Interviewer: The target is the Tat (twin-arginine translocation) pathway signal sequence from Halobacteria.

Target sequence: MPSRRTVLTLLGTAGIGAIAGCSSLGQQAGYVQLKSIEVRYSEDNERHAKILLRVSLSEPAGEEKPQVDWLDEEWSDHFETLHEPVVSESLDEAIQREYDEVRYIIGVCSPSGSDEGCRNAETSRDDFNRVQVHDRVTASYGDSHISVQDVDGKWEFEKRSCVALC

Starting binder: SMTPLQQIIKDALEILAMLKKGEREEGKKMAQEVYEELKKEDPKLAELFIDIMSAFALQKLGFDSPSEARAFVKKLLGLQ

Predicted starting complex, target first:
Amino acid sequence: MPSRRTVLTLLGTAGIGAIAGCSSLGQQAGYVQLKSIEVRYSEDNERHAKILLRVSLSEPAGEEKPQVDWLDEEWSDHFETLHEPVVSESLDEAIQREYDEVRYIIGVCSPSGSDEGCRNAETSRDDFNRVQVHDRVTASYGDSHISVQDVDGKWEFEKRSCVALC
Amino acid sequence: SMTPLQQIIKDALEILAMLKKGEREEGKKMAQEVYEELKKEDPKLAELFIDIMSAFALQKLGFDSPSEARAFVKKLLGLQ
Repeated sequence: MPSRRTVLTLLGTAGIGAIAGCSSLGQQAGYVQLKSIEVRYSEDNERHAKILLRVSLSEPAGEEKPQVDWLDEEWSDHFETLHEPVVSESLDEAIQREYDEVRYIIGVCSPSGSDEGCRNAETSRDDFNRVQVHDRVTASYGDSHISVQDVDGKWEFEKRSCVALC
Repeated sequence: SMTPLQQIIKDALEILAMLKKGEREEGKKMAQEVYEELKKEDPKLAELFIDIMSAFALQKLGFDSPSEARAFVKKLLGLQ
């Protein structure tokens, strides 16, 4: 008679999730609304944080292009594109040499369903590079982490418009 | 030589320095000239210029939101 608590504990059998088709390992369709590169560093015994580049959609229902919300002057010319950022291994290494920590953050919005809303969280550099703002993705969520499972083309904001125009 | 992105960043910073100093007409004129030249060359570069100007305006001119900074830049360029 295992309880839900037992399933959530780190049992060896439950490590691969014998019951784990559940929400804690579930996947949701959504769209990428934000990408951000954030760093932390210490200076004069104080901890600091700053954004190197942030790209987002201004409105979830809008059809406007991704826009740059923040660009750090020091790093501004290290990106080949700003609207569709990709962090190469060499750029990642350069950032890590300069700062104590780099975090690659994506925001994924699920516009319908019981989990409607947006979540911003850290992801791997690989997953950060796999997606761009506006992409439709299937993602899974941990406490403070998003994993990208699939990239499924662009989100269909225009589907409602098409129905109205068709 | 500079890439197009590097040139856009340099021009945007120069324009914002003018605006911050109160050289409003000079900054506006340069912004419009850069924008029109970029638009003739490649409309994607002109859109990138708006984004970069907006990001720097937010930081340097003290707007409350990215949307307000972008509206300011579009107004500066005579766009809407």

Designer: All structures and binding outcomes here are computed predictions, not measurements.

Interviewer: What does F56->Y do to the starting binder?

Designer: It is predicted to be neutral. In helix 3, either ring rests against the target's L71 and E73, and the added hydroxyl finds no hydrogen-bond partner there. The starting design remains the reference, the best so far, against which each variant is compared.

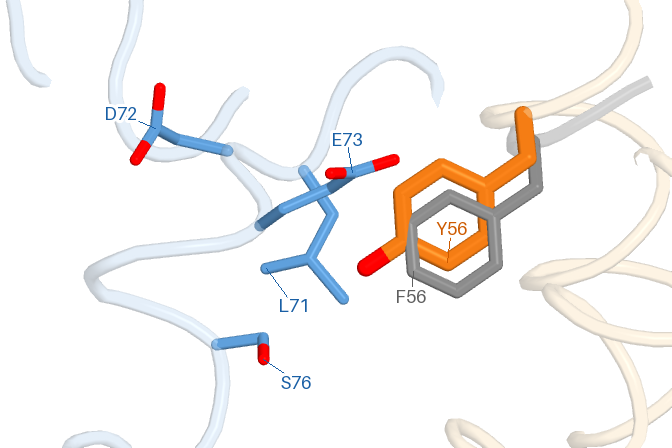
F56->Y near target L71, D72, E73 and S76, with the old side chain in gray, the new one in orange and target residues in blue. Only one of the repeated predictions is pictured each time, with dashes for its possible hydrogen bonds; the text goes by what most predictions agree on, which may be fewer bonds.

Interviewer: How about L5->R + E26->K?

Designer: The pair is predicted to be beneficial. In helix 1, leucine 5 touches the target's L82, whereas arginine lies along D77 and E80 and hydrogen-bonds to the E80 backbone. Binder Q6 also gains a hydrogen bond to D77. A long, positive side chain plausibly suits this acidic loop. Position 26, in helix 2, has no steady target contact either way, though its change of charge could contribute. Both mutations enter the reference.

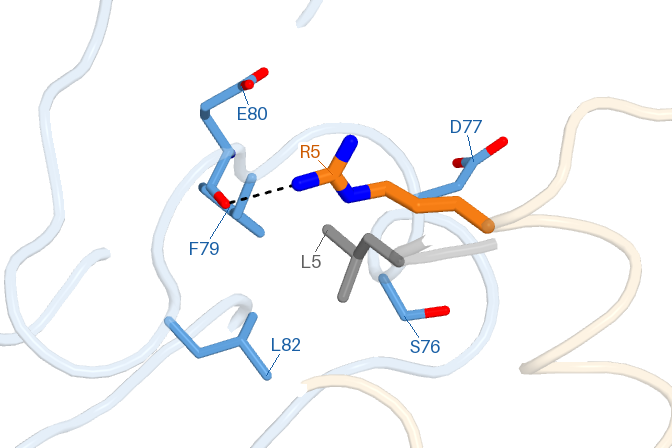
L5->R beside target S76, D77, F79, E80 and L82.

Interviewer: And I9->Y + I52->V?

Designer: That combination is predicted to be deleterious. Tyrosine 9, in helix 1, keeps isoleucine's contacts with target S76 and D77 and adds a hydrogen bond to the S76 backbone, but the binder's R5 and Q6 lose their contacts with D77. The ring may crowd them out. In helix 3, isoleucine 52 grazes target L71 and L82, and valine grazes only L82. The reference stands.

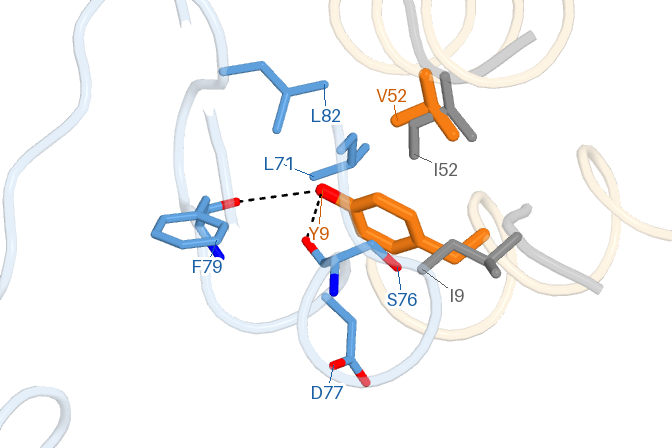
I9->Y + I52->V with target L71, S76, D77, F79 and L82.

Interviewer: What happens with L13->V + P66->D?

Designer: A strongly deleterious effect is predicted, and the binder cannot be placed reliably. In the reference, L13 in helix 1 meets target E73, and P66 in helix 4 meets Q67 and D69. Valine may be too short, or aspartate may be repelled by D69, but without a trustworthy structure both are conjecture.

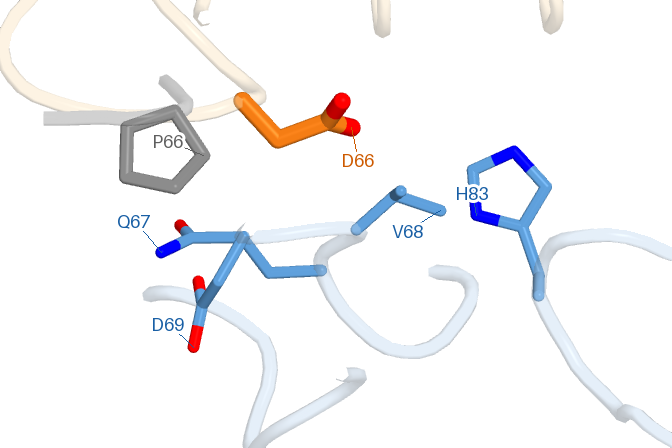
P66->D near target Q67, V68, D69 and H83.

Interviewer: What about A55->L + Q59->D, both in helix 3?

Designer: These are also predicted to be strongly deleterious, with no dependable bound arrangement. The reference's A55 sits against target V68 and L71, while Q59 lies on W70 and hydrogen-bonds to the L71 backbone. Leucine might overfill alanine's space, and aspartate brings negative charge toward an acidic target. Their effects cannot be separated.

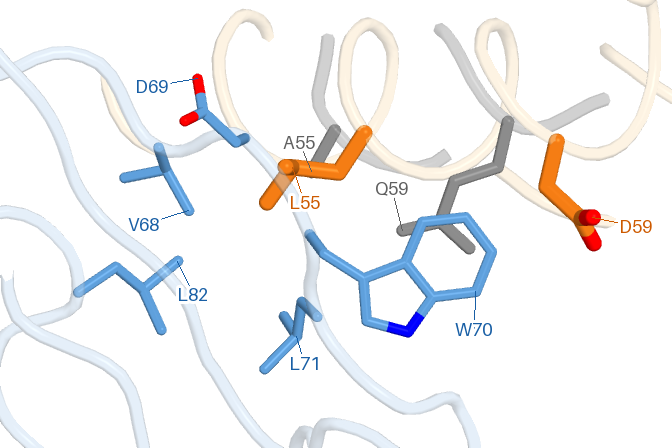
A55->L + Q59->D by target V68, D69, W70, L71 and L82.

Interviewer: How does R5->A + F56->Y fare?

Designer: The prediction is deleterious. Alanine gives up arginine's contacts with target D77 and E80 and only brushes L82. The binder shifts, its Q6 loses the bond to D77, and tyrosine 56 makes only glancing contacts around target E73. Since F56->Y is neutral alone in the starting design, losing arginine is the likelier cause.

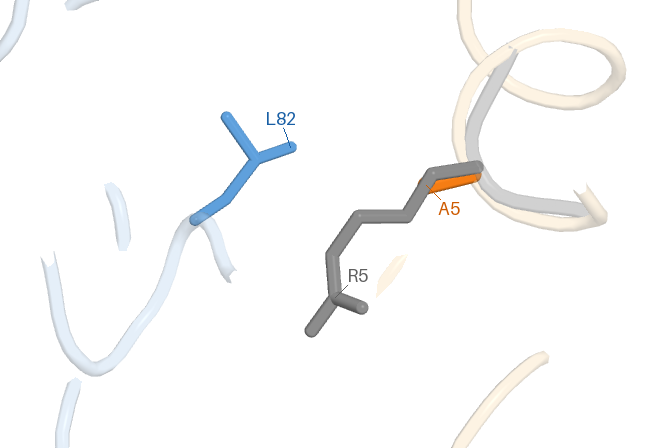
R5->A near target L82, with the old binder laid onto the new pose.

Interviewer: And L48->D + Q59->H?

Designer: Together they are predicted to be neutral. In helix 3, position 48 loses its contact with target L82. Histidine 59 stays on W70 and hydrogen-bonds to the backbone of D69 instead of L71. Binder R5 now touches L82, which might offset the missing leucine. Neither mutation is kept.

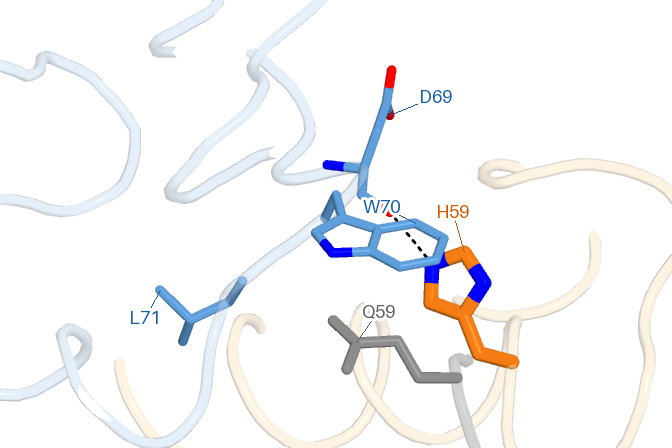
Q59->H alongside target D69, W70 and L71.

Interviewer: What comes of L13->M + L58->F?

Designer: This variant is predicted to be strongly beneficial. Methionine 13 touches target E73, as leucine does. In helix 3, leucine 58 meets D69, while phenylalanine settles on W70, and binder A55 gains contact with W70 too. An aromatic ring is a natural partner for tryptophan, and flexible methionine may fit E73 better, but neither can take sole credit. This becomes the reference.

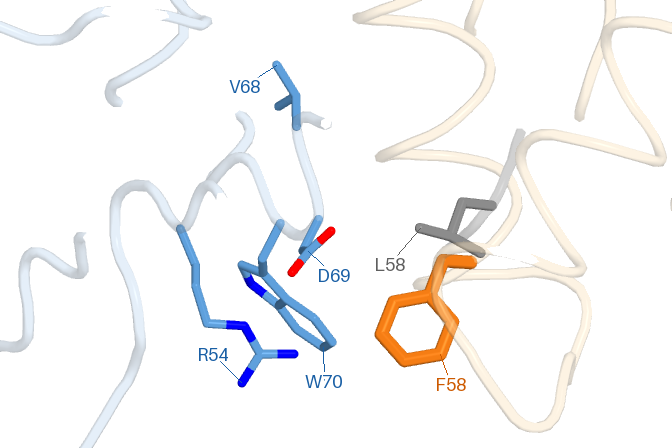
L58->F with target R54, V68, D69 and W70.

Interviewer: What follows from R5->V + M13->A?

Designer: They are predicted to be strongly deleterious. In this reference, R5 hydrogen-bonds to the backbone of target S76, F79 and E80 and lies against D77. Valine can form no such side-chain bonds and just skims L82. Alanine 13 hardly reaches E73, and binder Q6 loses its bond to D77. Shortening both side chains appears to loosen helix 1's hold.

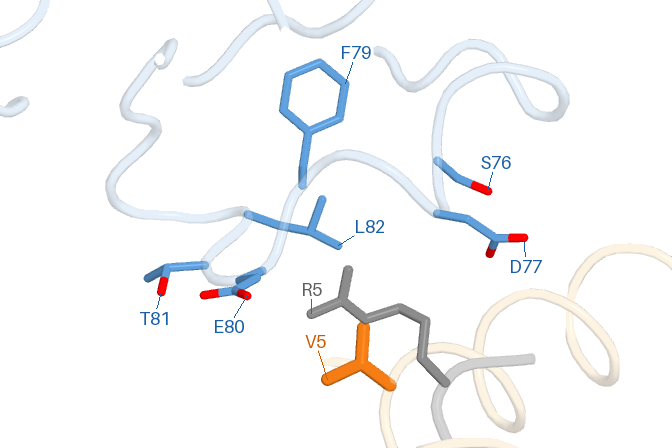
R5->V beside target S76, D77, F79, E80, T81 and L82.

Interviewer: How about F58->P + S67->E?

Designer: Here too the predicted effect is strongly deleterious. Proline 58 still touches target W70, but lacks the aromatic face and tends to distort helices. In helix 4, the binder's S67 hydrogen-bonds to the target's E59 and Q67, whereas glutamate makes no lasting contact, perhaps because like charges repel. Either could explain the loss.

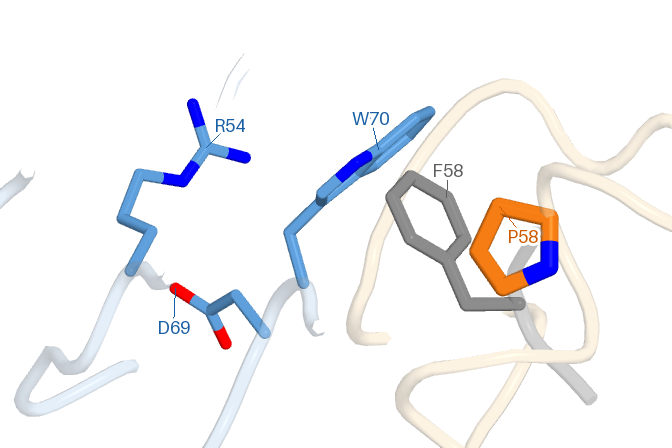
F58->P near target R54, D69 and W70.

Interviewer: And E47->P + Q59->Y?

Designer: The pair is predicted to be strongly deleterious, leaving the binder's placement uncertain. In the reference, E47 in helix 3 forms a salt bridge with target K65, and Q59 contacts W70 and L71. Proline cannot make that bridge and may disturb the helix, while tyrosine may be too large. Neither idea can be checked against a reliable structure.

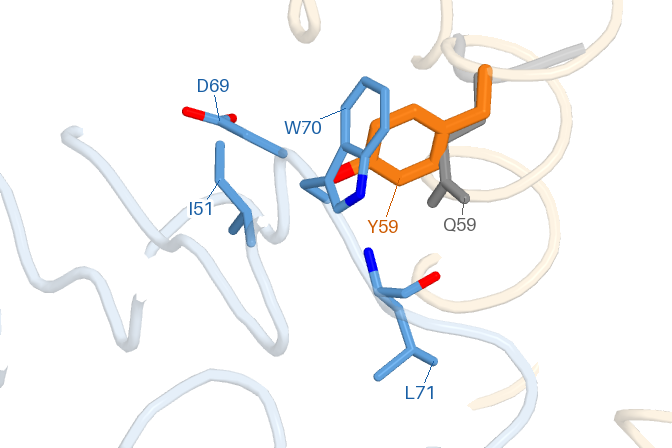
Q59->Y with target I51, D69, W70 and L71, the variant laid onto the earlier design's pose.

Interviewer: What does I9->V do alone?

Designer: It is predicted to be strongly beneficial. Isoleucine touches target S76 in this reference, while valine, one carbon smaller, touches both S76 and D77. Binder R5 trades its bonds to the F79 and E80 backbone for one to the D77 backbone, and binder D51 and A55 gain contacts with L82 and L71, respectively. Less bulk may let the helices seat better, though the contacts do not fully explain so large a gain. Valine joins the reference.

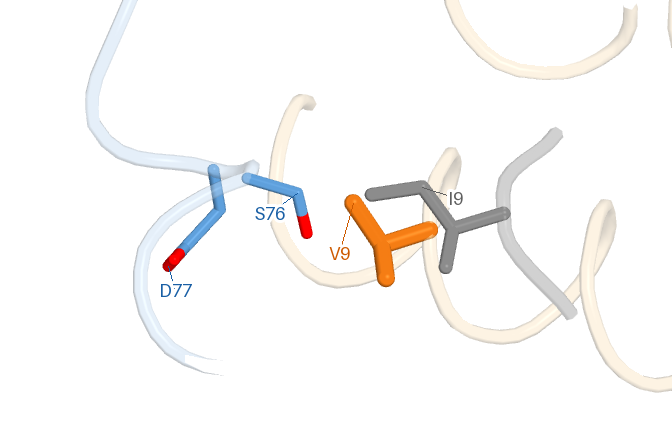
I9->V against target S76 and D77.

Interviewer: What about L48->K + P66->S?

Designer: The outcome is predicted to be strongly deleterious, despite new hydrogen bonds. Lysine 48 keeps leucine's contact with target L82 and bonds to the F79 and E80 backbone. Serine 66 bonds to Q67 and D69, where proline simply rests on Q67. However, binder V9 loses S76 and D77, and A55 loses L71. The new bonds may come at the expense of close packing.

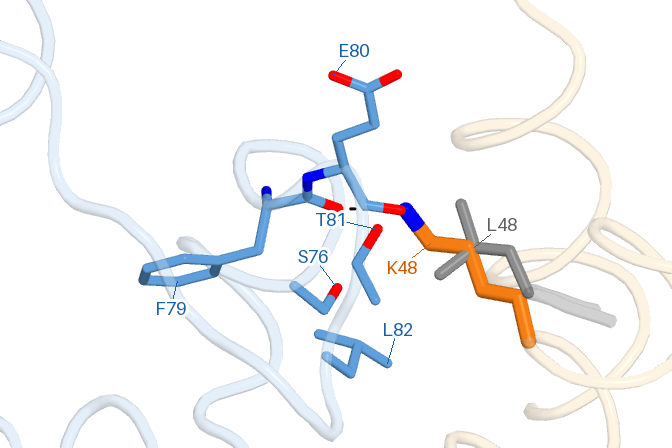
L48->K by target S76, F79, E80, T81 and L82.

Interviewer: And the single mutation Q59->E?

Designer: It is predicted to be strongly deleterious. Glutamate shows the same contacts with target W70 and the L71 backbone, so these do not explain the drop. Charge is a reasonable suspect, with the target's D69, D72 and E73 on this stretch. That would also fit the earlier variant with aspartate here.

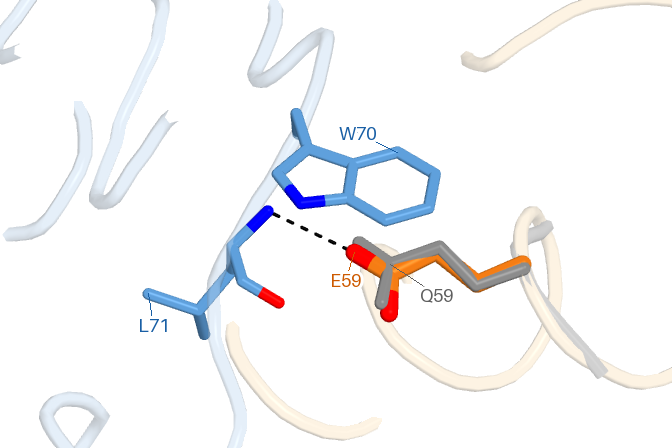
Q59->E next to target W70 and L71.

Interviewer: How does V9->K + I52->Y turn out?

Designer: Strongly deleterious, by prediction. Lysine 9 exchanges valine's packing on target S76 and D77 for a salt bridge to D77 and a bond to the E73 backbone. Tyrosine 52 reaches beyond L82 to L71 and S76, bonding to the S76 backbone. But the binder moves, and its D51 loses a salt bridge to target K65. The two larger side chains probably force a poorer overall fit.

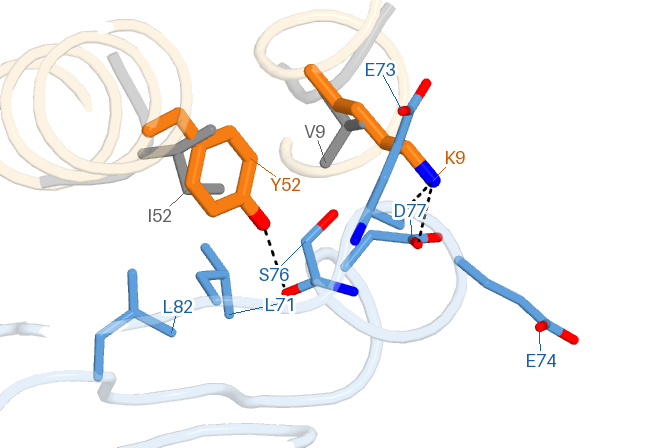
V9->K + I52->Y among target L71, E73, E74, S76, D77 and L82.

Interviewer: What does Q59->I do?

Designer: It is predicted to be neutral. Isoleucine gives up the hydrogen bond to the target's L71 backbone but packs against both W70 and L71. Binder F58 gains contact with D69, while Q6 loses its bond to D77. Glutamine's hydrogen bond therefore seems replaceable by packing. The reference keeps Q59.

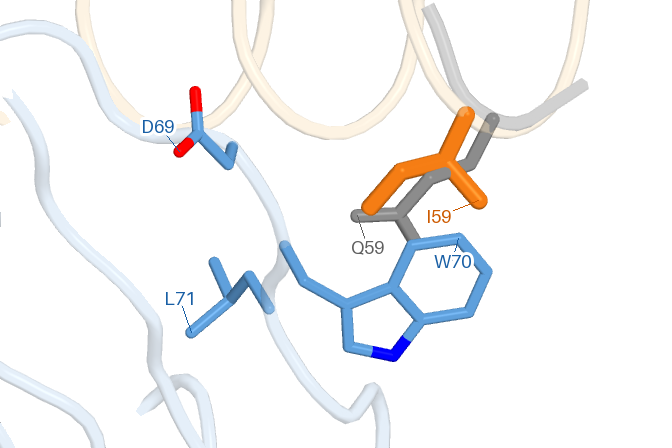
Q59->I with target D69, W70 and L71.

Interviewer: Which design comes out best overall?

Designer: The one carrying L5->R + I9->V + L13->M + E26->K + L58->F. It is predicted to bind far better than the start, and its interface is modelled with confidence.

Final binder: SMTPRQQIVKDAMEILAMLKKGEREKGKKMAQEVYEELKKEDPKLAELFIDIMSAFAFQKLGFDSPSEARAFVKKLLGLQ

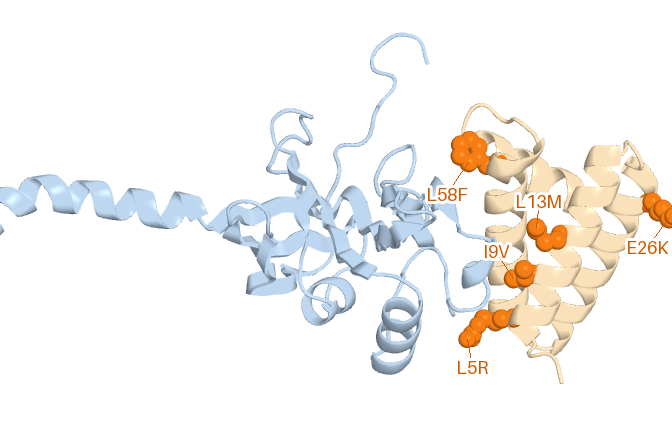
The final complex, with the target in pale blue, the binder in pale orange and side chains that differ from the start as orange spheres.

Interviewer: What does this target want from a binder?

Designer: The predictions favor two helices covering the target from K65 to L82. On binder helix 1, they favor a long, positive arginine at 5 and glutamine at 6, both hydrogen-bonding to target D77. Position 9 does best with compact valine against S76 and D77, and position 13 with a longer nonpolar side chain, methionine, against E73.

On binder helix 3, the favored design has nonpolar L48 and I52 on target L82, small A55 against V68 and L71, and aromatic F56 across L71, E73 and S76. Position 59 suits an uncharged side chain on W70, with glutamine, isoleucine and histidine all tolerated. Binder E47 and D51 pair with target K65, and binder K60 with E73. Phenylalanine at 58 arrives with a large gain, although its W70 contact is not steady in the final model.

The clearest thing to avoid is negative charge at binder position 59. From paired mutations, and so less certainly, the predictions also disfavor shortening 5 or 13, enlarging 9 or 55, putting proline in helix 3 and replacing P66. Extra hydrogen bonds seem to offer little when they disturb the fit of the two helices.